# Nanobody swaps against YacL

The target is the UPF0231 protein YacL from Salmonella gallinarum.

Target sequence: MDYEFLRDVTGGVKVRMSMGHEVVGHWFNEEVKDNLSLLDEVEQAARTVKGSERSWQRAGHEYTIWMDGEEVMIRANQLDFSGDEMEEGMSYYDEESLSLCGMEDFLRVVAAYREFVSKA

Starting nanobody (both chains are numbered sequentially): EVQLVESGGGLVQAGGSLRLSCAASGFTSTISLDYWYRQAPGKQRVVVASIFGSRFTEYSNSVKGRFTISRDNAKNTVYLQMNSLKPEDTAVYYCARVAIEGGRLIVHWGQGTQVTVSS

Folding the sequences together gives this model.
């Protein structure tokens, strides 16, 4: 799972992920953005779930994140599991709507993001 | 070669129970999001339940409280326990797995198993 950090013309930070993990980047760009307290919550939750049977989730405005000690899922809220009448063409495998990754890989991106945004 | 094989379908009276199994083989990754879908005659295929990891389960409103999805990682098998069955639960039930293969999310489908609930 590869990543890049970019500053746009306004100085805002954008995250671009490798193919198959675009939703991780979208989560940073839409949910974390300037809200580093969300990132603090995620890092604290990761410490709580690691080495335990616990899990953690947090619904954002556009994306929801689920974590346990080994795995992370980020899913677009518009893809959410809400009814019997979803259109046949909707799929949880869409790279624009879903990402699954290992906890270690995810936390590596989180740490790198925090370091990048802390440098002027 | 990856494979998903459903079993446990059949004919049952309303109010009865069935347990569906989805045996997975050939997968190299342990990270997956697993589903049961169903397709009733003349209708589109819709999601019934999902499970991620060991504890993240979701259910459609029509089955919540009656159906339970679970996963046995040692057997690489996903189950759907269906209780208090109704005629409107009649459908072909499919299991599906979203797994990471070569850095990509790939969806695999089973062939389906028929469930018929008579009144």

All structures and binding outcomes here come from computed models of the complex, and none has been measured.

1. Would dropping the nanobody variant S54G/R55T/V107Q from the panel mean missing a better binder? Yes, keep it; it is predicted to bind better. In CDR2, G54 makes a backbone hydrogen bond to target D68, which serine only grazed, and T55 trades arginine's packing against target E53 for a hydrogen bond to target S55. In CDR3, Q107 loosens the contact with target Y93. The new bonds may explain the gain, though no swap is isolated. This variant becomes the template, the running best on which trials are built.

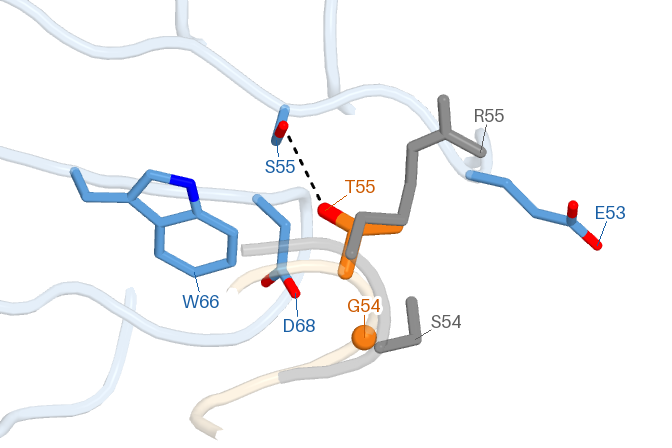
R55T and S54G near target E53, S55, W66 and D68, with old side chains gray, new ones orange and target residues blue. Throughout, dashed lines are the polar contacts of just the one model drawn; the text follows the consensus of the predictions, so the two can differ.

2. Is G54R/F56I/Q107M predicted to be affinity-enhancing, affinity-reducing or neutral? Neutral. R54 keeps the backbone bond to target D68 and adds a salt bridge to target E53. I56 stays against target W66 while exchanging M73 for S55 and D68, and M107 settles against target S91. Binder L33 and F52 each lose a hydrophobic contact, which may offset the additions. The template stays.

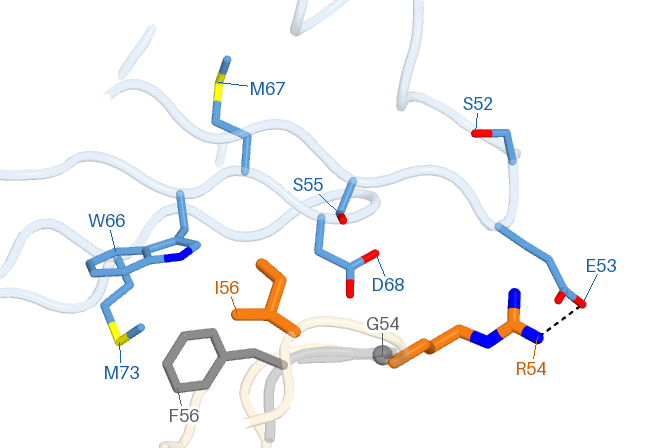
F56I and G54R among target E53, S55, W66, D68 and M73.

3. What is the verdict on G54S/I100T/I106V: tighter, looser or the same predicted binding? The same. S54 retains the backbone bond to target D68 and adds another hydrogen bond to it. T100 gives up faint contact with target H21 and L100, while V106 gains a backbone bond to target Y93. These extra bonds bring no net benefit, and the swaps are set aside.

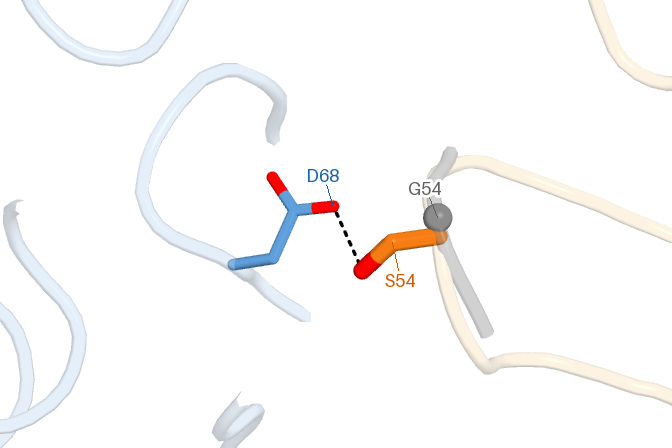
G54S beside target D68.

4. Would leaving out S50I/I106V cost us a better binder? No, predicted binding is about the same. In CDR2, isoleucine rests against target F81 as serine did, and position 106 has no lasting contact before or after. The nanobody shifts, gaining framework contacts with target E85 and M86 while binder L33 leaves target M73, L98 and L100. The exchange appears even, and the template stands.

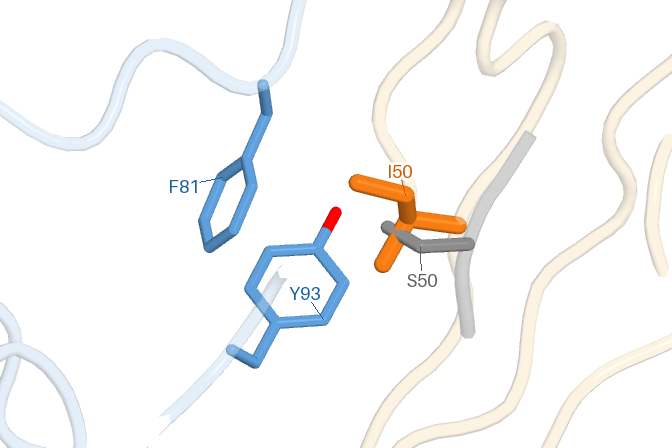
S50I near target F81 and Y93.

5. How should I106R be classed: enhancing, reducing or neutral for predicted affinity? Slightly enhancing. Isoleucine had no stable partner, whereas R106 hydrogen-bonds to target Y93 through its backbone. Framework R45 also gains a salt bridge to target E88. Since the new bond at 106 uses the main chain, the benefit may come from how CDR3 sits more than from direct charge pairing. I106R joins the template.

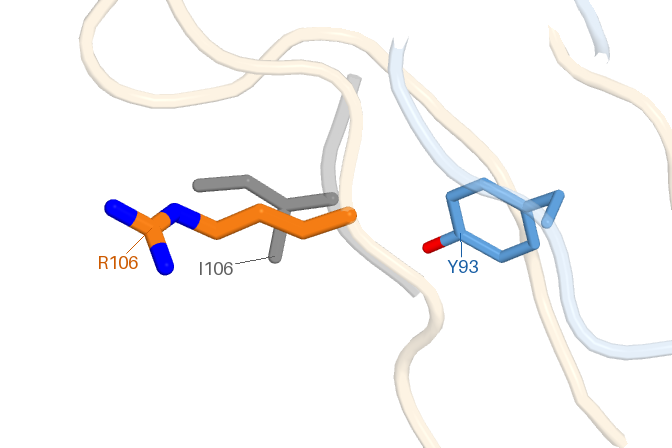
I106R beside target Y93.

6. Does L33V/I100Y give tighter, looser or unchanged binding in the model? Essentially unchanged. I100 lay against target H21; the larger, polar tyrosine contacts target G20, H21 and L100, hydrogen-bonding to H21 and the backbones of the other two. In CDR1, the shorter V33 keeps target L100 but loses M73 and L98. A gain and a loss may be cancelling, though this pair cannot show that. Neither swap is adopted here.

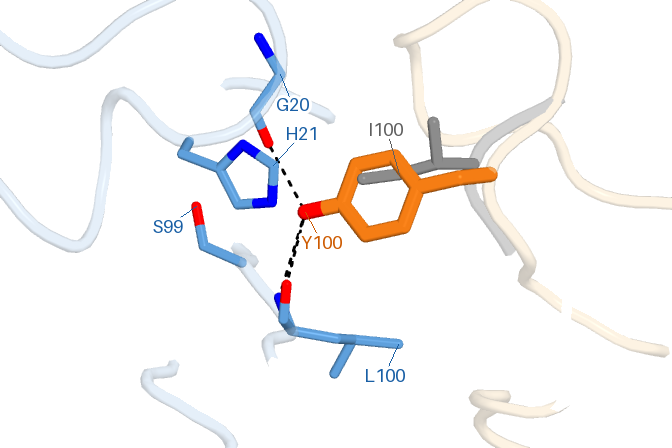
I100Y near target G20, H21, S99 and L100.

7. If F56I/I100T/Q107M is dropped, is a better binder missed? No, it is expected to bind about as well as the template, which stays. I56 lies against target S55, W66 and M67, where phenylalanine met W66 and M73. T100 loses target H21, and position 107 moves from target Y93 to M86 and S91. The pose changes too, with new framework bonds perhaps compensating for contacts lost by binder L33.

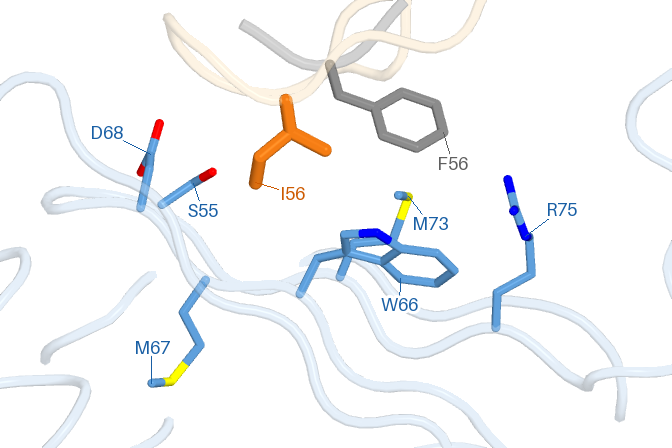
F56I among target S55, W66, M67 and M73.

8. Is G53K affinity-enhancing, affinity-reducing or neutral in the prediction? Strongly affinity-reducing. This CDR2 glycine only brushes target W66, D68 and E71. Lysine presses against them and forms salt bridges with target D68, E70 and E71, but the nanobody moves: binder I31 loses target L100 and C101, and binder L33 also loses L100. There is probably too little room for a long side chain in the original pose, however well its charge matches. G53 stays.

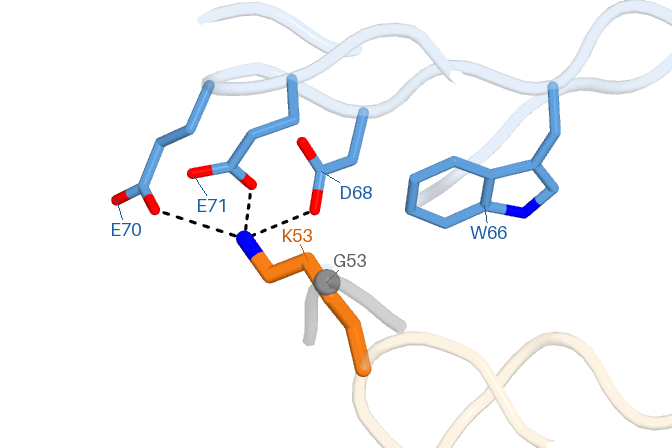
G53K among target W66, D68, E70 and E71.

9. What is the call on T30S: tighter, looser or the same? The same, by prediction. Both threonine and serine merely skim target E71, so the methyl group removed from this CDR1 position seems to matter little. Some framework contacts rearrange without net effect, and the template keeps T30.

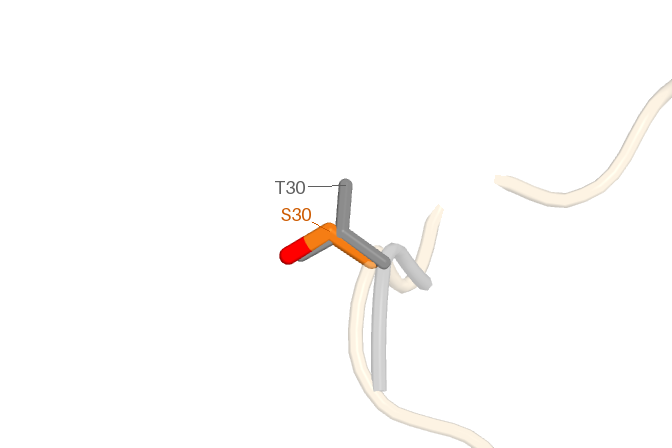
T30S, with no target residue close enough to be drawn.

10. Would striking V98L from the panel mean losing a better binder? No, drop it; predicted binding declines. In CDR3, valine touches target Y93 and L98, while leucine keeps only Y93. The binder repositions, taking its I31 off target L100 and its L33 off target M73 and L98. Losing this hydrophobic packing plausibly costs more than the new framework contacts return.

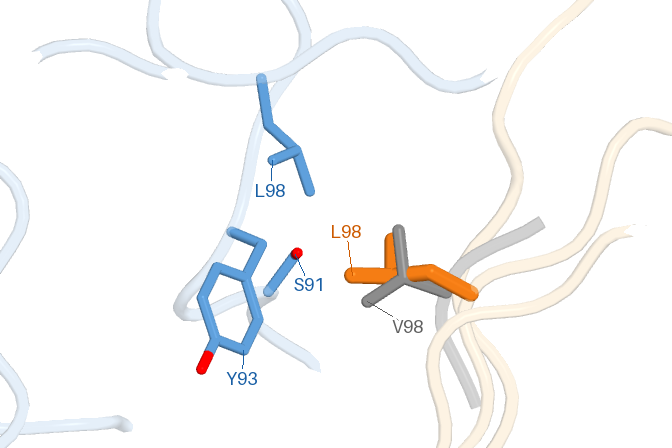
V98L near target S91, Y93 and L98.

11. Does F56I/I100Y count as enhancing, reducing or neutral for modelled affinity? Enhancing. Y100 again extends a simple contact with target H21 into packing and hydrogen bonds across G20, H21 and L100. I56 keeps target W66 and exchanges M73 for S55 and M67, while binder L105 regains target L100. Tyrosine's network is a likely contributor, but this trial does not separate the swaps. Both enter the template.

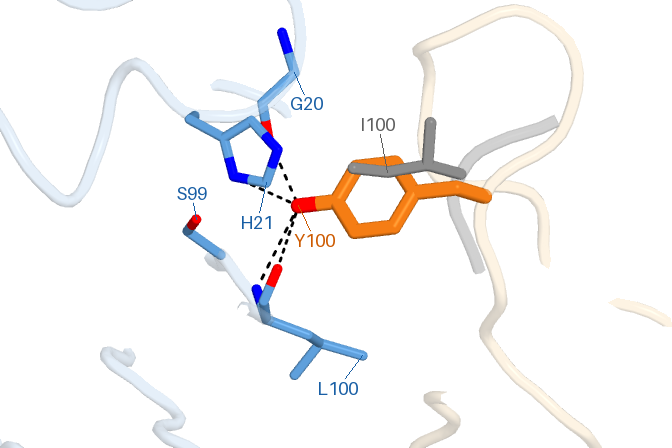
I100Y beside target G20, H21, S99 and L100.

12. Is predicted binding tighter, looser or the same with the reversal Y100I? Looser. Isoleucine hardly reaches target G20, H21 and L100, and its side chain cannot replace the hydrogen bonds. This single swap shows that tyrosine matters in the current template, probably because it combines a ring's reach with a hydroxyl. Y100 stays.

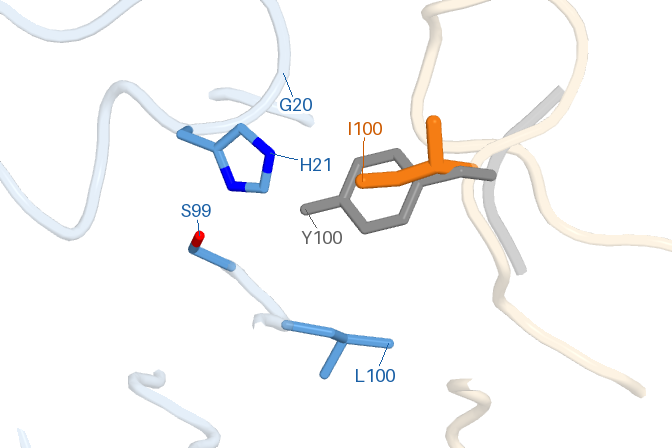
Y100I beside target G20, H21, S99 and L100.

13. Would omitting T55R/Y100I/Q107D mean overlooking a better binder? No, omit it; computed binding weakens. R55 turns a marginal contact into a salt bridge with target E53 and adds a backbone bond to target D68, and D107 sits closer against target S91. I100, however, again forfeits tyrosine's network. Given trial 12, that loss could account for the decline, and the other swaps do not rescue it.

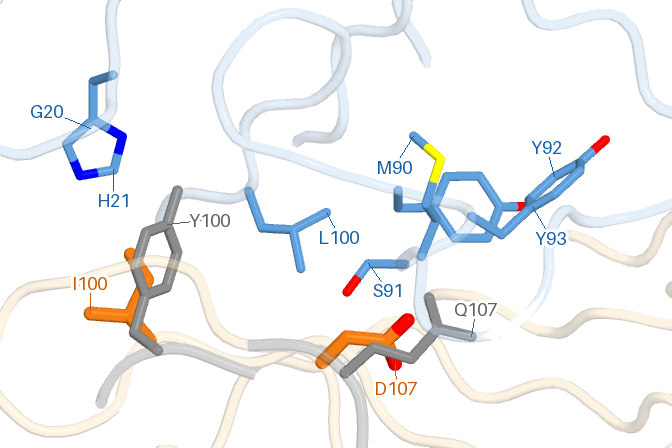
Y100I and Q107D with target G20, H21, S91, Y93 and L100.

14. Which class fits F52L: enhancing, reducing or neutral for predicted affinity? Reducing, by a wide margin. The CDR2 phenylalanine lies across target strand residues E71, V72, M73 and L100. Leucine instead meets target W66, M73 and R75 in an altered pose, with binder I31 losing target C101 and binder L33 losing target L100. Hydrophobicity alone seems insufficient; the flat ring may be what seats the nanobody. F52 stays.

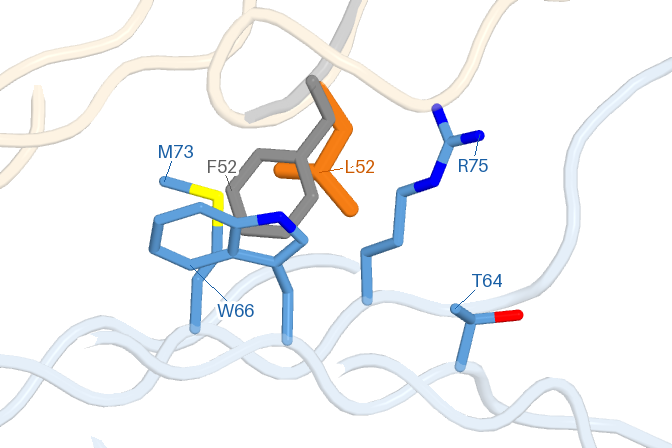
F52L near target T64, W66, M73 and R75, with the old binder laid onto the new pose.

15. What verdict does V98W earn: tighter, looser or the same expected binding? The same. In this template valine only grazes target L98 and L100. Tryptophan reaches target Y92 and Y93, while binder L105 loses target L100, apparently an even trade. Since so large a residue is tolerated, bulk alone is unlikely to explain trial 10, although the template differed there. V98 stays.

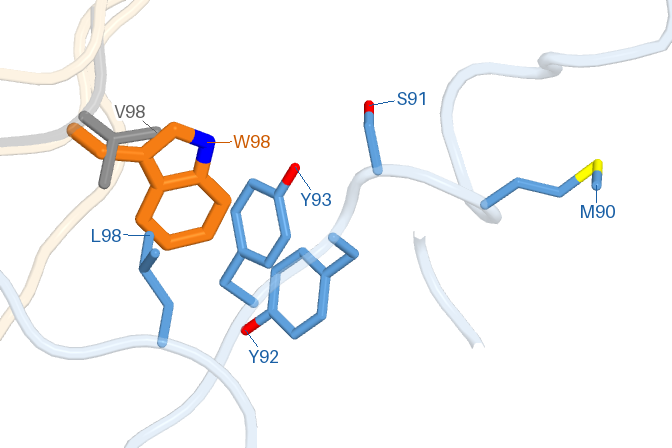
V98W near target S91, Y92, Y93 and L98.

16. Would a panel without I31R/L33V miss a better binder? No, the modelled binding is about equal. In CDR1, R31 preserves isoleucine's contacts with target E71, L100 and C101 and adds a salt bridge to E71. V33 again loses target M73 and L98. The bridge may balance the lost packing, or both effects may be small. The template is unchanged.

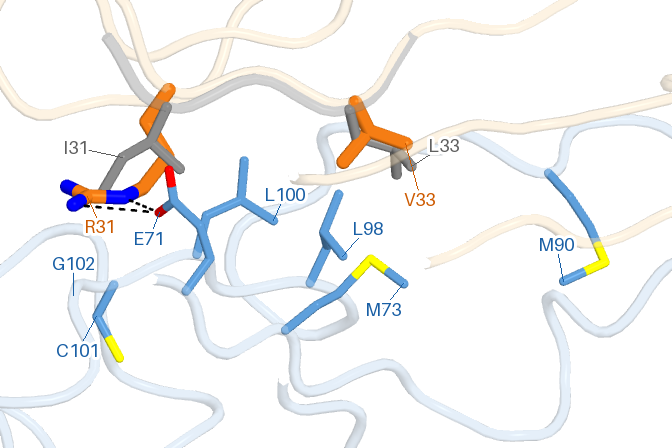
I31R and L33V among target E71, M73, L98, L100 and C101.

17. Is S50Y/V98M expected to enhance affinity, reduce it or leave it alone? To reduce it. Y50 keeps serine's contact with target F81 and adds packing and a hydrogen bond to target R75, while M98 firms up contact with target L98. Yet binder L33 loses target L98 and L100, and framework Q44 loses target E87. The larger side chains may disturb the surrounding fit, but neither can be blamed alone, and neither is kept.

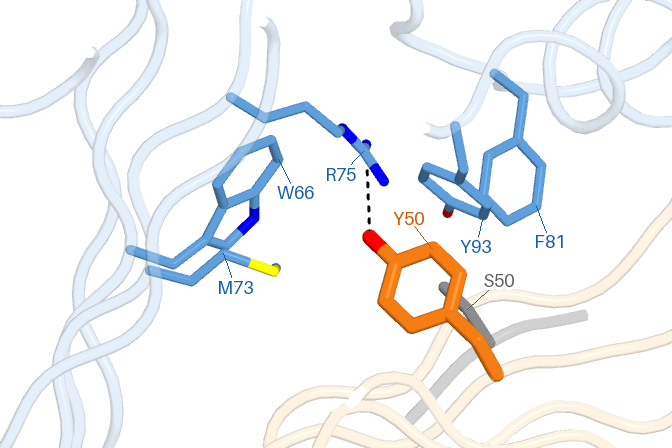
S50Y among target W66, M73, R75, F81 and Y93.

18. Tighter, looser or the same: what is predicted for F52Y? Much looser. Tyrosine retains phenylalanine's contacts with target E71, V72, M73 and L100 and even hydrogen-bonds to the V72 backbone. Binder L33 loses target L98 and L100, but the contacts do not explain so large a decline. Burying the hydroxyl may carry a crowding or desolvation cost. The template keeps F52.

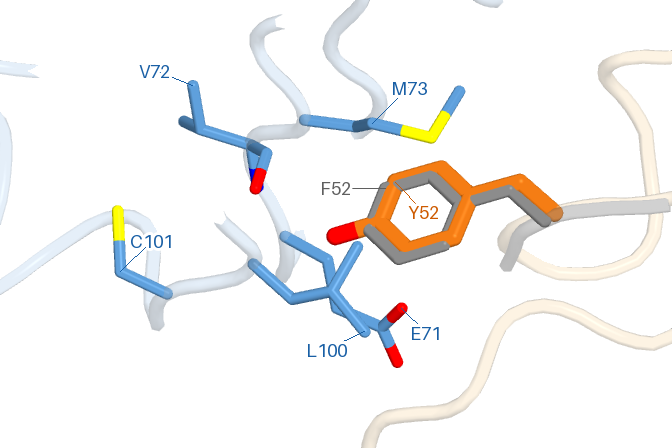
F52Y among target E71, V72, M73, L100 and C101.

The best design carries S54G, R55T, F56I, I100Y, I106R and V107Q. It is predicted to bind far better than the starting nanobody, and its interface is modelled with confidence.

Final sequence: EVQLVESGGGLVQAGGSLRLSCAASGFTSTISLDYWYRQAPGKQRVVVASIFGGTITEYSNSVKGRFTISRDNAKNTVYLQMNSLKPEDTAVYYCARVAYEGGRLRQHWGQGTQVTVSS

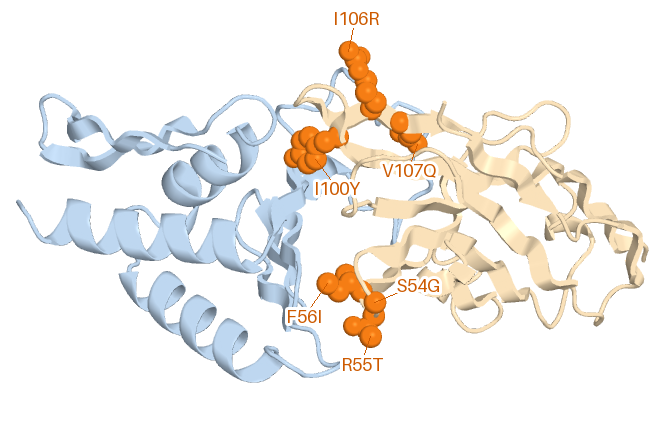
The final complex, with the target pale blue, the binder pale orange and side chains that differ from the start shown as orange spheres.

The predictions favor a binder that covers the target's strand surface around M73, L98, L100 and C101 with hydrophobic side chains, here binder I31, L33, F52 and L105. Position 52 wants phenylalanine, since both leucine and tyrosine fare far worse. Binder position 100 favors tyrosine, which reaches target G20, H21 and L100 with packing and hydrogen bonds.

Around that core, the favored CDR2 has glycine at 53, a backbone bond from 54 to target D68, and a hydrophobic residue at 56 against target W66. Binder E58 pairs with target R75 and joins binder V47 and S50 against target F81. Framework residues 44 to 47 hold the acidic target loop from E85 to E88, and arginine at binder position 106 adds a slight predicted benefit.

The models argue against lysine at binder position 53, leucine at 98, a return to isoleucine at 100, and the S50Y/V98M pair. Extra salt bridges and hydrogen bonds often bring no predicted gain, particularly when CDR1 loses its packing on the target's strands.